# Side-chain changes in a nanobody designed against TnpV

The target was the TnpV protein from Emergencia sp. 1XD21-10.

Target sequence: MNKRKISGERRKRMDLQKEEISYRKMGNVYLPEFQEDSEELIMEETVGKYGMMRARFLYEEKGATYSSMNLQGTLLPHLKEVNQTAEEMREMLIQKRVEALGLSEEMKNENPIKWVSSMQQITMEVENAIERELITI

Starting nanobody, numbered sequentially along the chain: QVQLQESGGGLVQPGGSLRLSCAASGDISKIDLMGWYRQSPGKQRELVATILNSGRANHVYSVKGRFTISRENAKNAWYLQMNSLKPEDTGVYYCHAFTIDEPYSWGQGTQVTVSS

Folding the sequences together gives this model.
Amino acid sequence: MNKRKISGERRKRMDLQKEEISYRKMGNVYLPEFQEDSEELIMEETVGKYGMMRARFLYEEKGATYSSMNLQGTLLPHLKEVNQTAEEMREMLIQKRVEALGLSEEMKNENPIKWVSSMQQITMEVENAIERELITI
Amino acid sequence: QVQLQESGGGLVQPGGSLRLSCAASGDISKIDLMGWYRQSPGKQRELVATILNSGRANHVYSVKGRFTISRENAKNAWYLQMNSLKPEDTGVYYCHAFTIDEPYSWGQGTQVTVSS
């Protein structure tokens, strides 16, 4: 067992596909042919939709912060916390908007097209708010 | 309409502590999320911490473990406890109230200066 993983460059080459699969990827049932896609799928499963959005924002717009947090081991915990907060905010705001607009199961049955379009608008407003208040800051 | 007033800023030595307060008035039941932001000279305003009405809080990496955002429901007030202050924490700190159905509300800011 060589620490080579371990050699000079950690995910080298020694059986790279084998090492990656035998240590981590067996718990992930997805085996895409592209390492980038595989890593993205694993991260989203780990940190959630909003955690992934936050990671992407930090990587693209605040790269020094991203690198520092990753190096110090604080990136994943941060992304998980953002996701939890964002999911709670989403549920809270959708419920608030639904109540404010009087959207009900009765309306859904009587005018389903209007109900769907109203819910889509509410969802878009809530997602935009989450992005502004939690993600792109 | 929600009005916000910050207080508690000041001059402090590195390693010291300050507690910022944000008092809210007006339609405070409409507030969905409160945040503290700061602006250092020559930089854009940046988030420091947020808190939902449920009490769930998030802090940015640079202040985690040193700053704590909190809410006192009985006083309609929010706080930012700042410990182990560093010179890079210097700036104007703003309280921010987010409501889904109204324009953002900002306080006027309170100056925090960390210097020997």

All structures and outcomes here were computed, and none was confirmed by experiment.

## The CDR loops on the target's helices

Here was the deal with the D32N/L52I variant: it was predicted to bind far worse than the starting design. In the binder's CDR1, D32 had rested against target L93 and formed a salt bridge with K96, while L52 in CDR2 had lain against target T85, E88 and M89. Asparagine removed a charge and isoleucine moved a branch toward the backbone. Either could have hurt, but no reliable bound structure emerged to distinguish them.

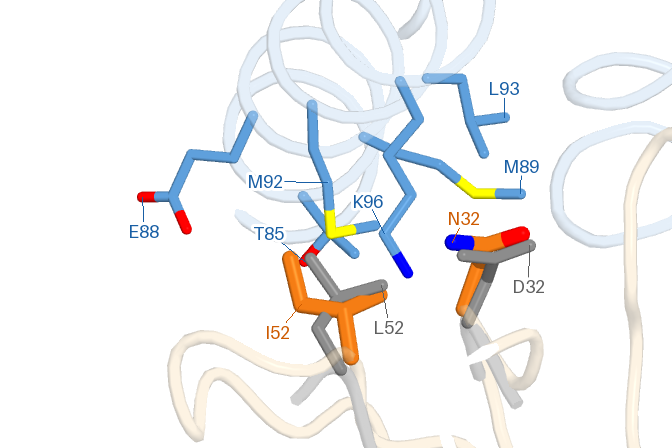
Binder substitutions D32N/L52I near target T85, E88, M89 and K96, with old side chains gray, new ones orange and target residues blue. Each close-up shows one of several predicted models, with close polar atoms joined by dashes; the text counts only contacts that most of the models share.

Within the binder's CDR2 and CDR3, N58H/I100L/Y104S disfavored predicted binding. H58 touched target E81 but lacked asparagine's hydrogen bonds to T85 and the E81 backbone. I100 had reached target L93, K96, R97 and V126, whereas leucine met only R97, and S104 gave up tyrosine's hydrogen bond to target R132. With losses at all three positions, none could be blamed alone.

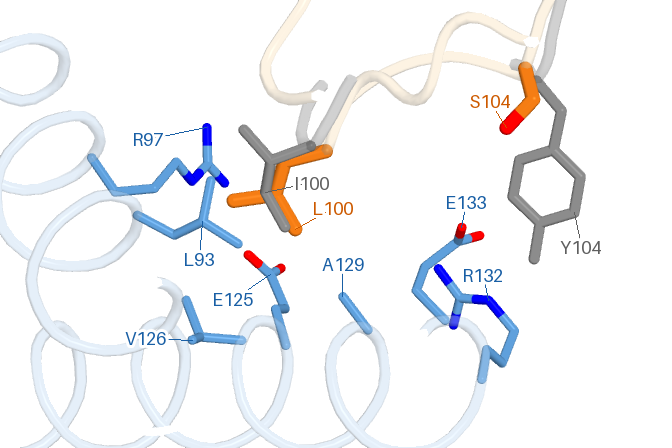
Binder I100L and Y104S near target L93, R97, V126 and R132.

When the binder carried D32E/Y104T, its predicted affinity fell sharply. E32 kept the salt bridge to target K96, but T104 lost the bond to target R132 and only grazed E133. Binder K30 and N58 also lost hydrogen bonds, to target K96 and E81 respectively. Preserving the charge was not enough in this pair, perhaps because the longer glutamate shifted CDR1.

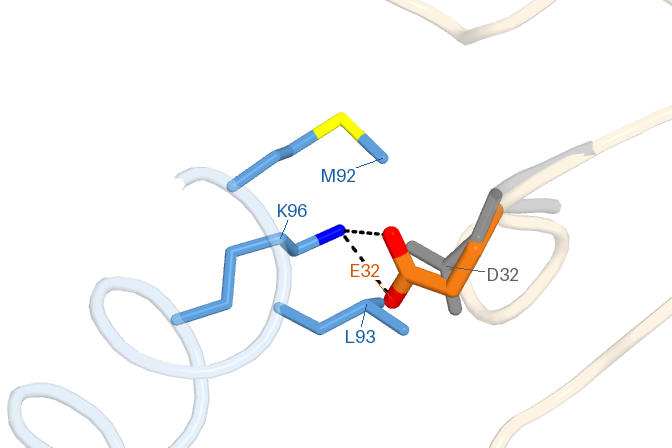
Binder D32E beside target M92, L93 and K96.

S54L/I100V/D101N amounted to a large downgrade in modelled binding, and the complex could not be placed with confidence. Leucine lacked the hydroxyl with which binder S54 had bonded to target E88. In CDR3, valine shortened a well-packed side chain, and asparagine removed a negative charge near target K96 and R97. Each was a plausible cost.

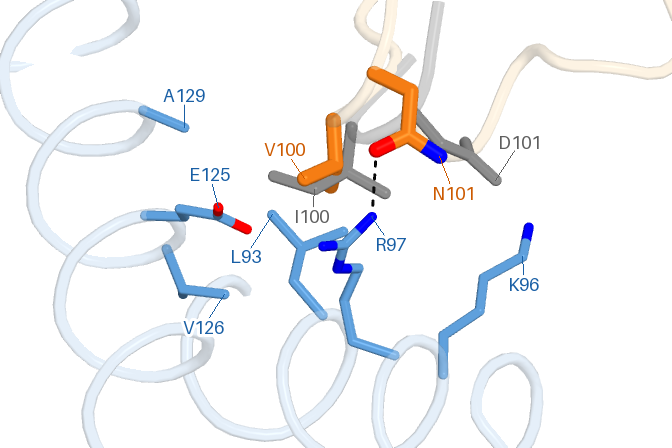
Binder I100V and D101N near target L93, K96, R97 and V126.

## The surface around target E88 and M89

D32S/L52Y rendered the binder far less potent in the prediction than the best design so far, still the starting one. Serine could not replace the salt bridge to target K96, and tyrosine may have been too bulky for leucine's place against target T85 and M89. Without a dependable pose, both explanations remained inferences.

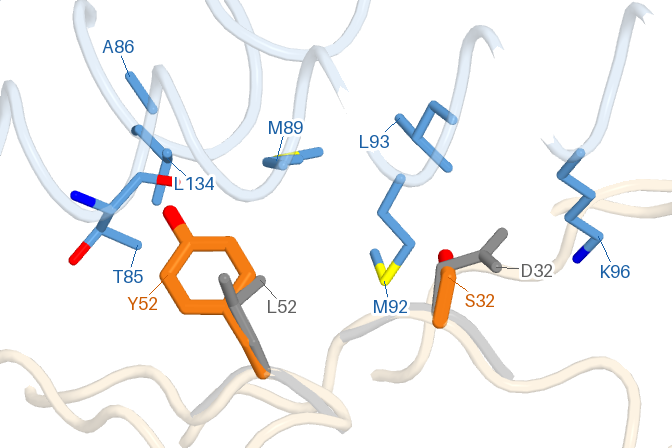
The D32S/L52Y variant laid onto the earlier design's pose, near target T85, M89, L93 and K96.

The L52T/D101T variant's computed affinity decreased greatly, and its binding geometry was unresolved. Binder D101 had only brushed target K96 and R97, whereas L52 had been packed against a helix. Trading that leucine for a shorter, more polar side chain seemed the likelier cause, although the lost charge could also have mattered.

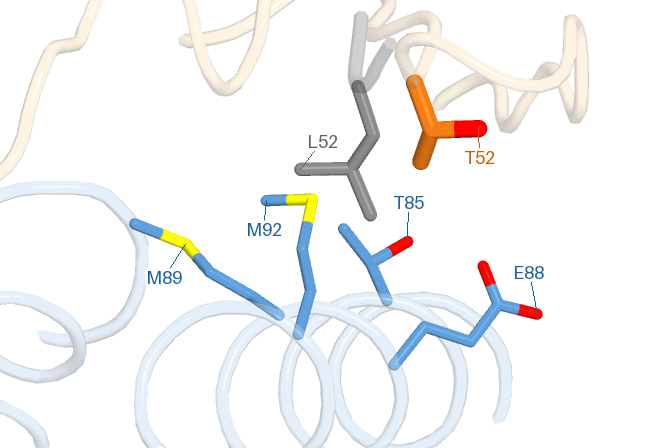
Binder L52T beside target T85, E88, M89 and M92.

The story with L52T/F98Q/Y104H was much weaker predicted binding. In CDR3, the ring of F98 had lain against target M89, A129 and E133, and Y104 had bonded to target R132. No trustworthy complex was obtained, possibly because polar residues at binder positions 52 and 98 took away nonpolar cover from target M89.

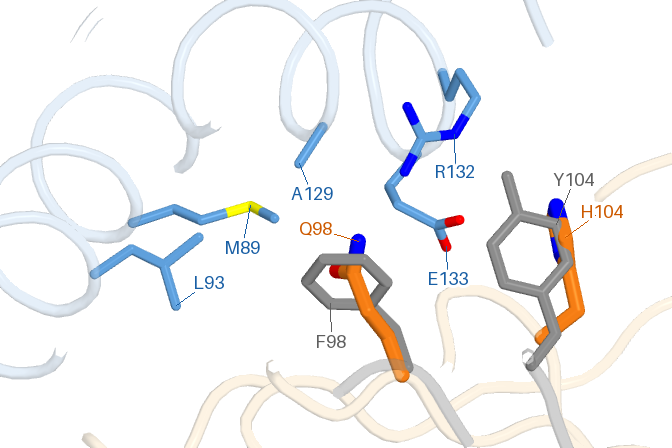
Binder F98Q and Y104H, with the variant laid onto the earlier design's pose, near target M89, A129, R132 and E133.

Spread across all three CDRs, L33P/L52T/Y104F strongly disfavored modelled binding and left the pose uncertain. Both binder leucines had touched target M89. Proline may also have distorted the CDR1 backbone, and phenylalanine lacked tyrosine's hydrogen-bonding hydroxyl.

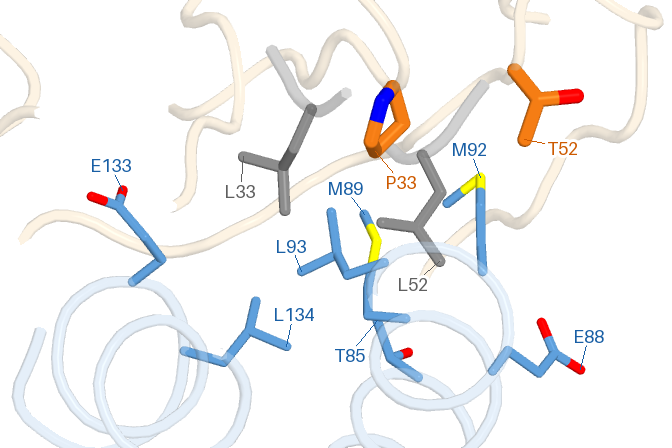
Binder L33P and L52T near target T85, E88, M89 and E133.

With L52F/F98W in the binder, expected affinity dropped steeply. Both substitutions kept hydrophobic side chains facing target M89 but made them larger. No convincing pose resulted, which suggested that this patch needed a particular shape as well as nonpolar surface.

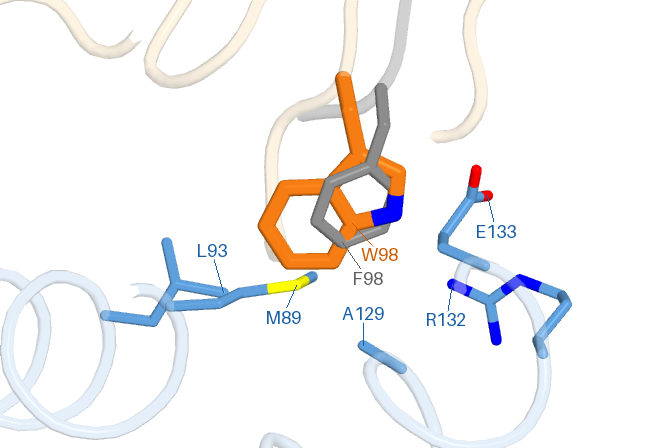
Binder F98W near target M89, L93, A129 and E133.

L33T/R56H was best read as a major downgrade to predicted binding. In CDR2, R56 had stretched along target Q84 and T85 and formed a salt bridge with E88, a role that the shorter, mostly neutral histidine was unlikely to fill. Threonine also put a polar group where binder L33 had met target M89. The new contacts could not be established.

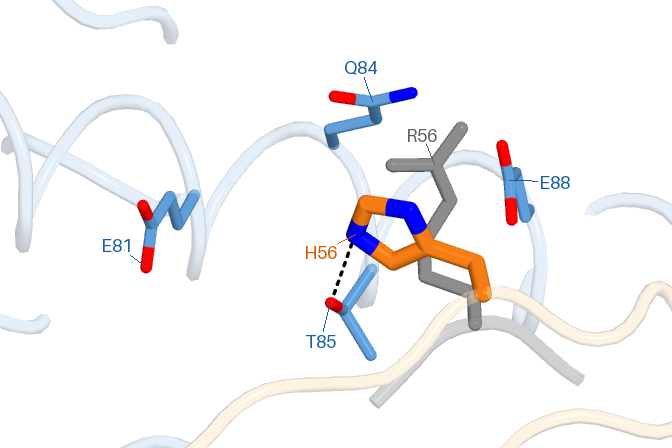
Binder R56H beside target E81, Q84, T85 and E88.

S54T/T99S made the binder more potent, by prediction, than the best design so far. T54 kept the hydrogen bond to target E88 and added packing against E88 and M92, plausibly through its extra methyl group. In CDR3, S99 only skimmed target K96, but nearby binder D101 gained a salt bridge to that lysine. These gains apparently outweighed the loss of binder N58's bond to the target E81 backbone. Both substitutions were carried forward, with neither tested alone.

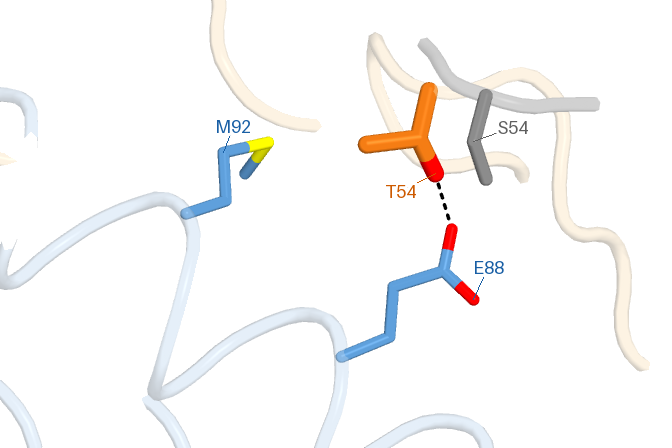
Binder S54T beside target E88 and M92.

## CDR2 along target E81 to E88

The K30S/N58H/Y104S variant's predicted affinity increased over that of the S54T/T99S design. S30 kept the hydrogen bond to target K96, which used the binder's backbone, and removing lysine may have eased repulsion there. H58 bonded to target E81 instead of T85, while position 104 traded a marginal contact with target R132 for one with E133. Binder H96 lost its bond to target E133, and binder Y61 its packing against target Q72.

All three substitutions were kept. N58H/Y104S had earlier fared worse alongside I100L, which cast suspicion on that leucine, though K30S and the changed background could also have explained the difference.

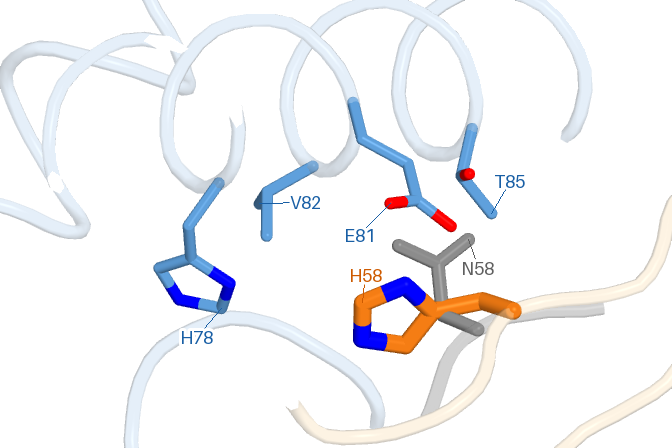
Binder N58H near target H78, E81, V82 and T85.

For R56Y/S99N, the upshot was weaker predicted binding than the best design so far. Tyrosine still lay along target Q84, T85 and E88 but could not form the salt bridge, and binder T54 lost its hold on E88 too. N99 gained a hydrogen bond to target K96 as binder S30 lost its own. New bonds from binder Q44 and H58 to target K62 and T85 did not rescue the variant, suggesting that the interactions around E88 mattered more.

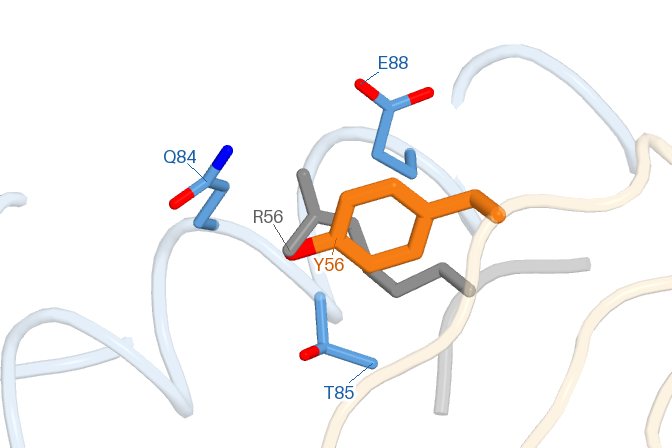
Binder R56Y beside target Q84, T85 and E88.

## Target M89 and the charges flanking it

Within CDR1 and CDR3, D32S/F98Y heavily disfavored computed binding, leaving no well-defined complex. Serine again removed the acid that had paired with target K96. Tyrosine added a hydroxyl to the ring lying against target M89 and A129, where it may have lacked room or a bonding partner.

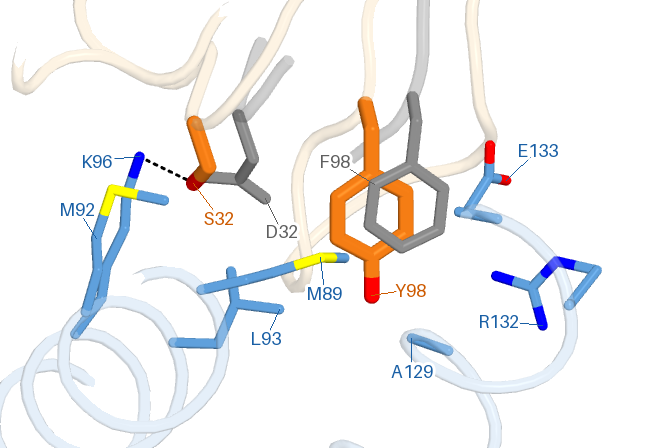
Binder D32S/F98Y near target M89, K96, A129 and E133.

Once the binder carried R56L/F98G/D101N, its modelled affinity plunged. Leucine removed the charge facing target E88, glycine removed the ring over target M89, and asparagine neutralized D101, which by then bridged to both target K96 and R97. No credible pose was found, and the three costs could not be separated.

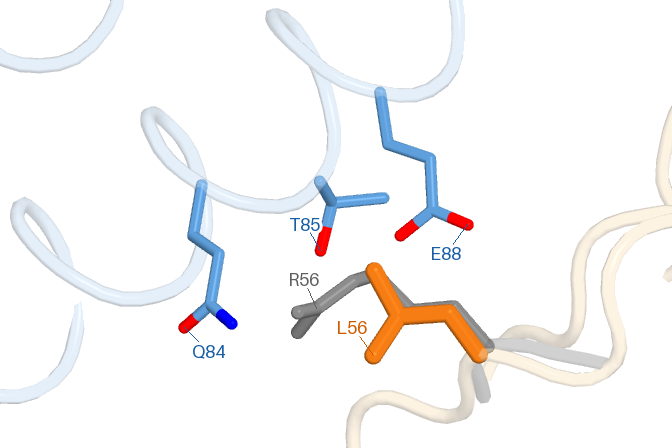
Binder R56L beside target Q84, T85 and E88.

D32N/T54G counted as a severe downgrade to expected binding, again without a settled structure. Asparagine resembled aspartate in size but offered no charge to target K96. Glycine discarded the side chain that had bonded to target E88 and touched M92, and it may also have loosened CDR2.

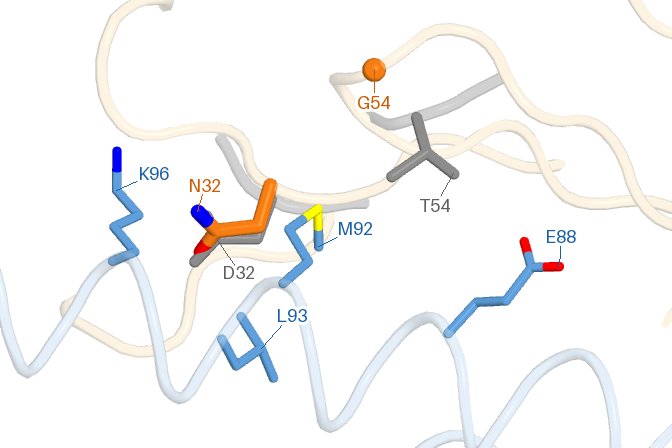
Binder D32N/T54G near target E88, M92, L93 and K96.

L33M/M34I rendered the binder more potent in the prediction than the best design so far, and both CDR1 substitutions were kept. M33 retained contact with target M89 and also reached E133. A long, flexible, nonpolar chain may have suited this spot better than the proline or threonine tried earlier. Position 34 had no consistent target contact before or after, so any contribution was probably indirect. Elsewhere, binder F98 gained packing against target L93, and the backbone of binder H59 bonded to target E81.

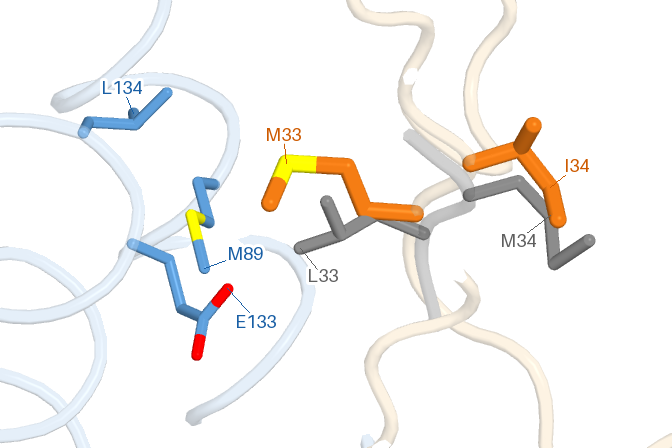
Binder L33M/M34I near target M89, E133 and L134.

## The interface as a whole

The best design overall carried K30S/L33M/M34I/S54T/N58H/T99S/Y104S. It was predicted to bind far better than the start, with a confidently modelled interface.

Final sequence: QVQLQESGGGLVQPGGSLRLSCAASGDISSIDMIGWYRQSPGKQRELVATILNTGRAHHVYSVKGRFTISRENAKNAWYLQMNSLKPEDTGVYYCHAFSIDEPSSWGQGTQVTVSS

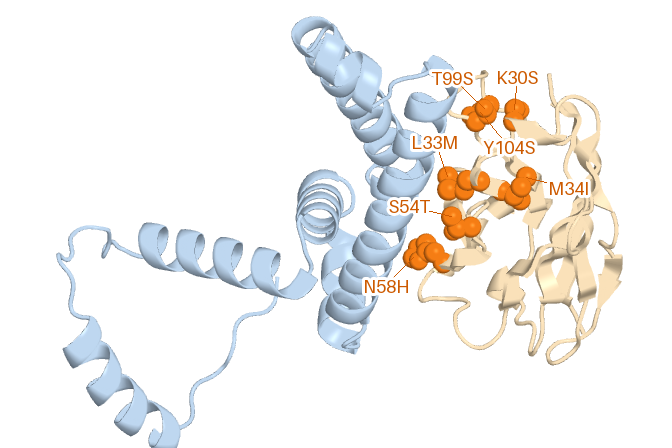
The whole final complex, with the target pale blue, the binder pale orange and side chains that differ from the start as orange spheres.

The predictions favored a closely fitted hydrophobic center flanked by complementary charges. Binder M33, L52 and F98 surrounded target M89, while binder I100 lay against target L93, K96 and R97. On one flank, the binder's acidic D32 and D101 met target K96, with D101 also reaching R97. On the other, the binder's basic R56 and framework K64 paired with target E88 and E81. The favored design also had a small hydrogen-bonding threonine at 54, histidine at 58, and serine at 30, 99 and 104.

The predictions argued against removing the charges at binder 32, 56 and 101, lengthening D32, reshaping L52, F98 or I100, placing proline or threonine at 33, or dropping the hydroxyl at 54. Because every variant combined substitutions, these preferences were inferred from patterns across variants. Overall, the modelled target favored binders that preserved the central packing and salt bridges while adding contacts beside them.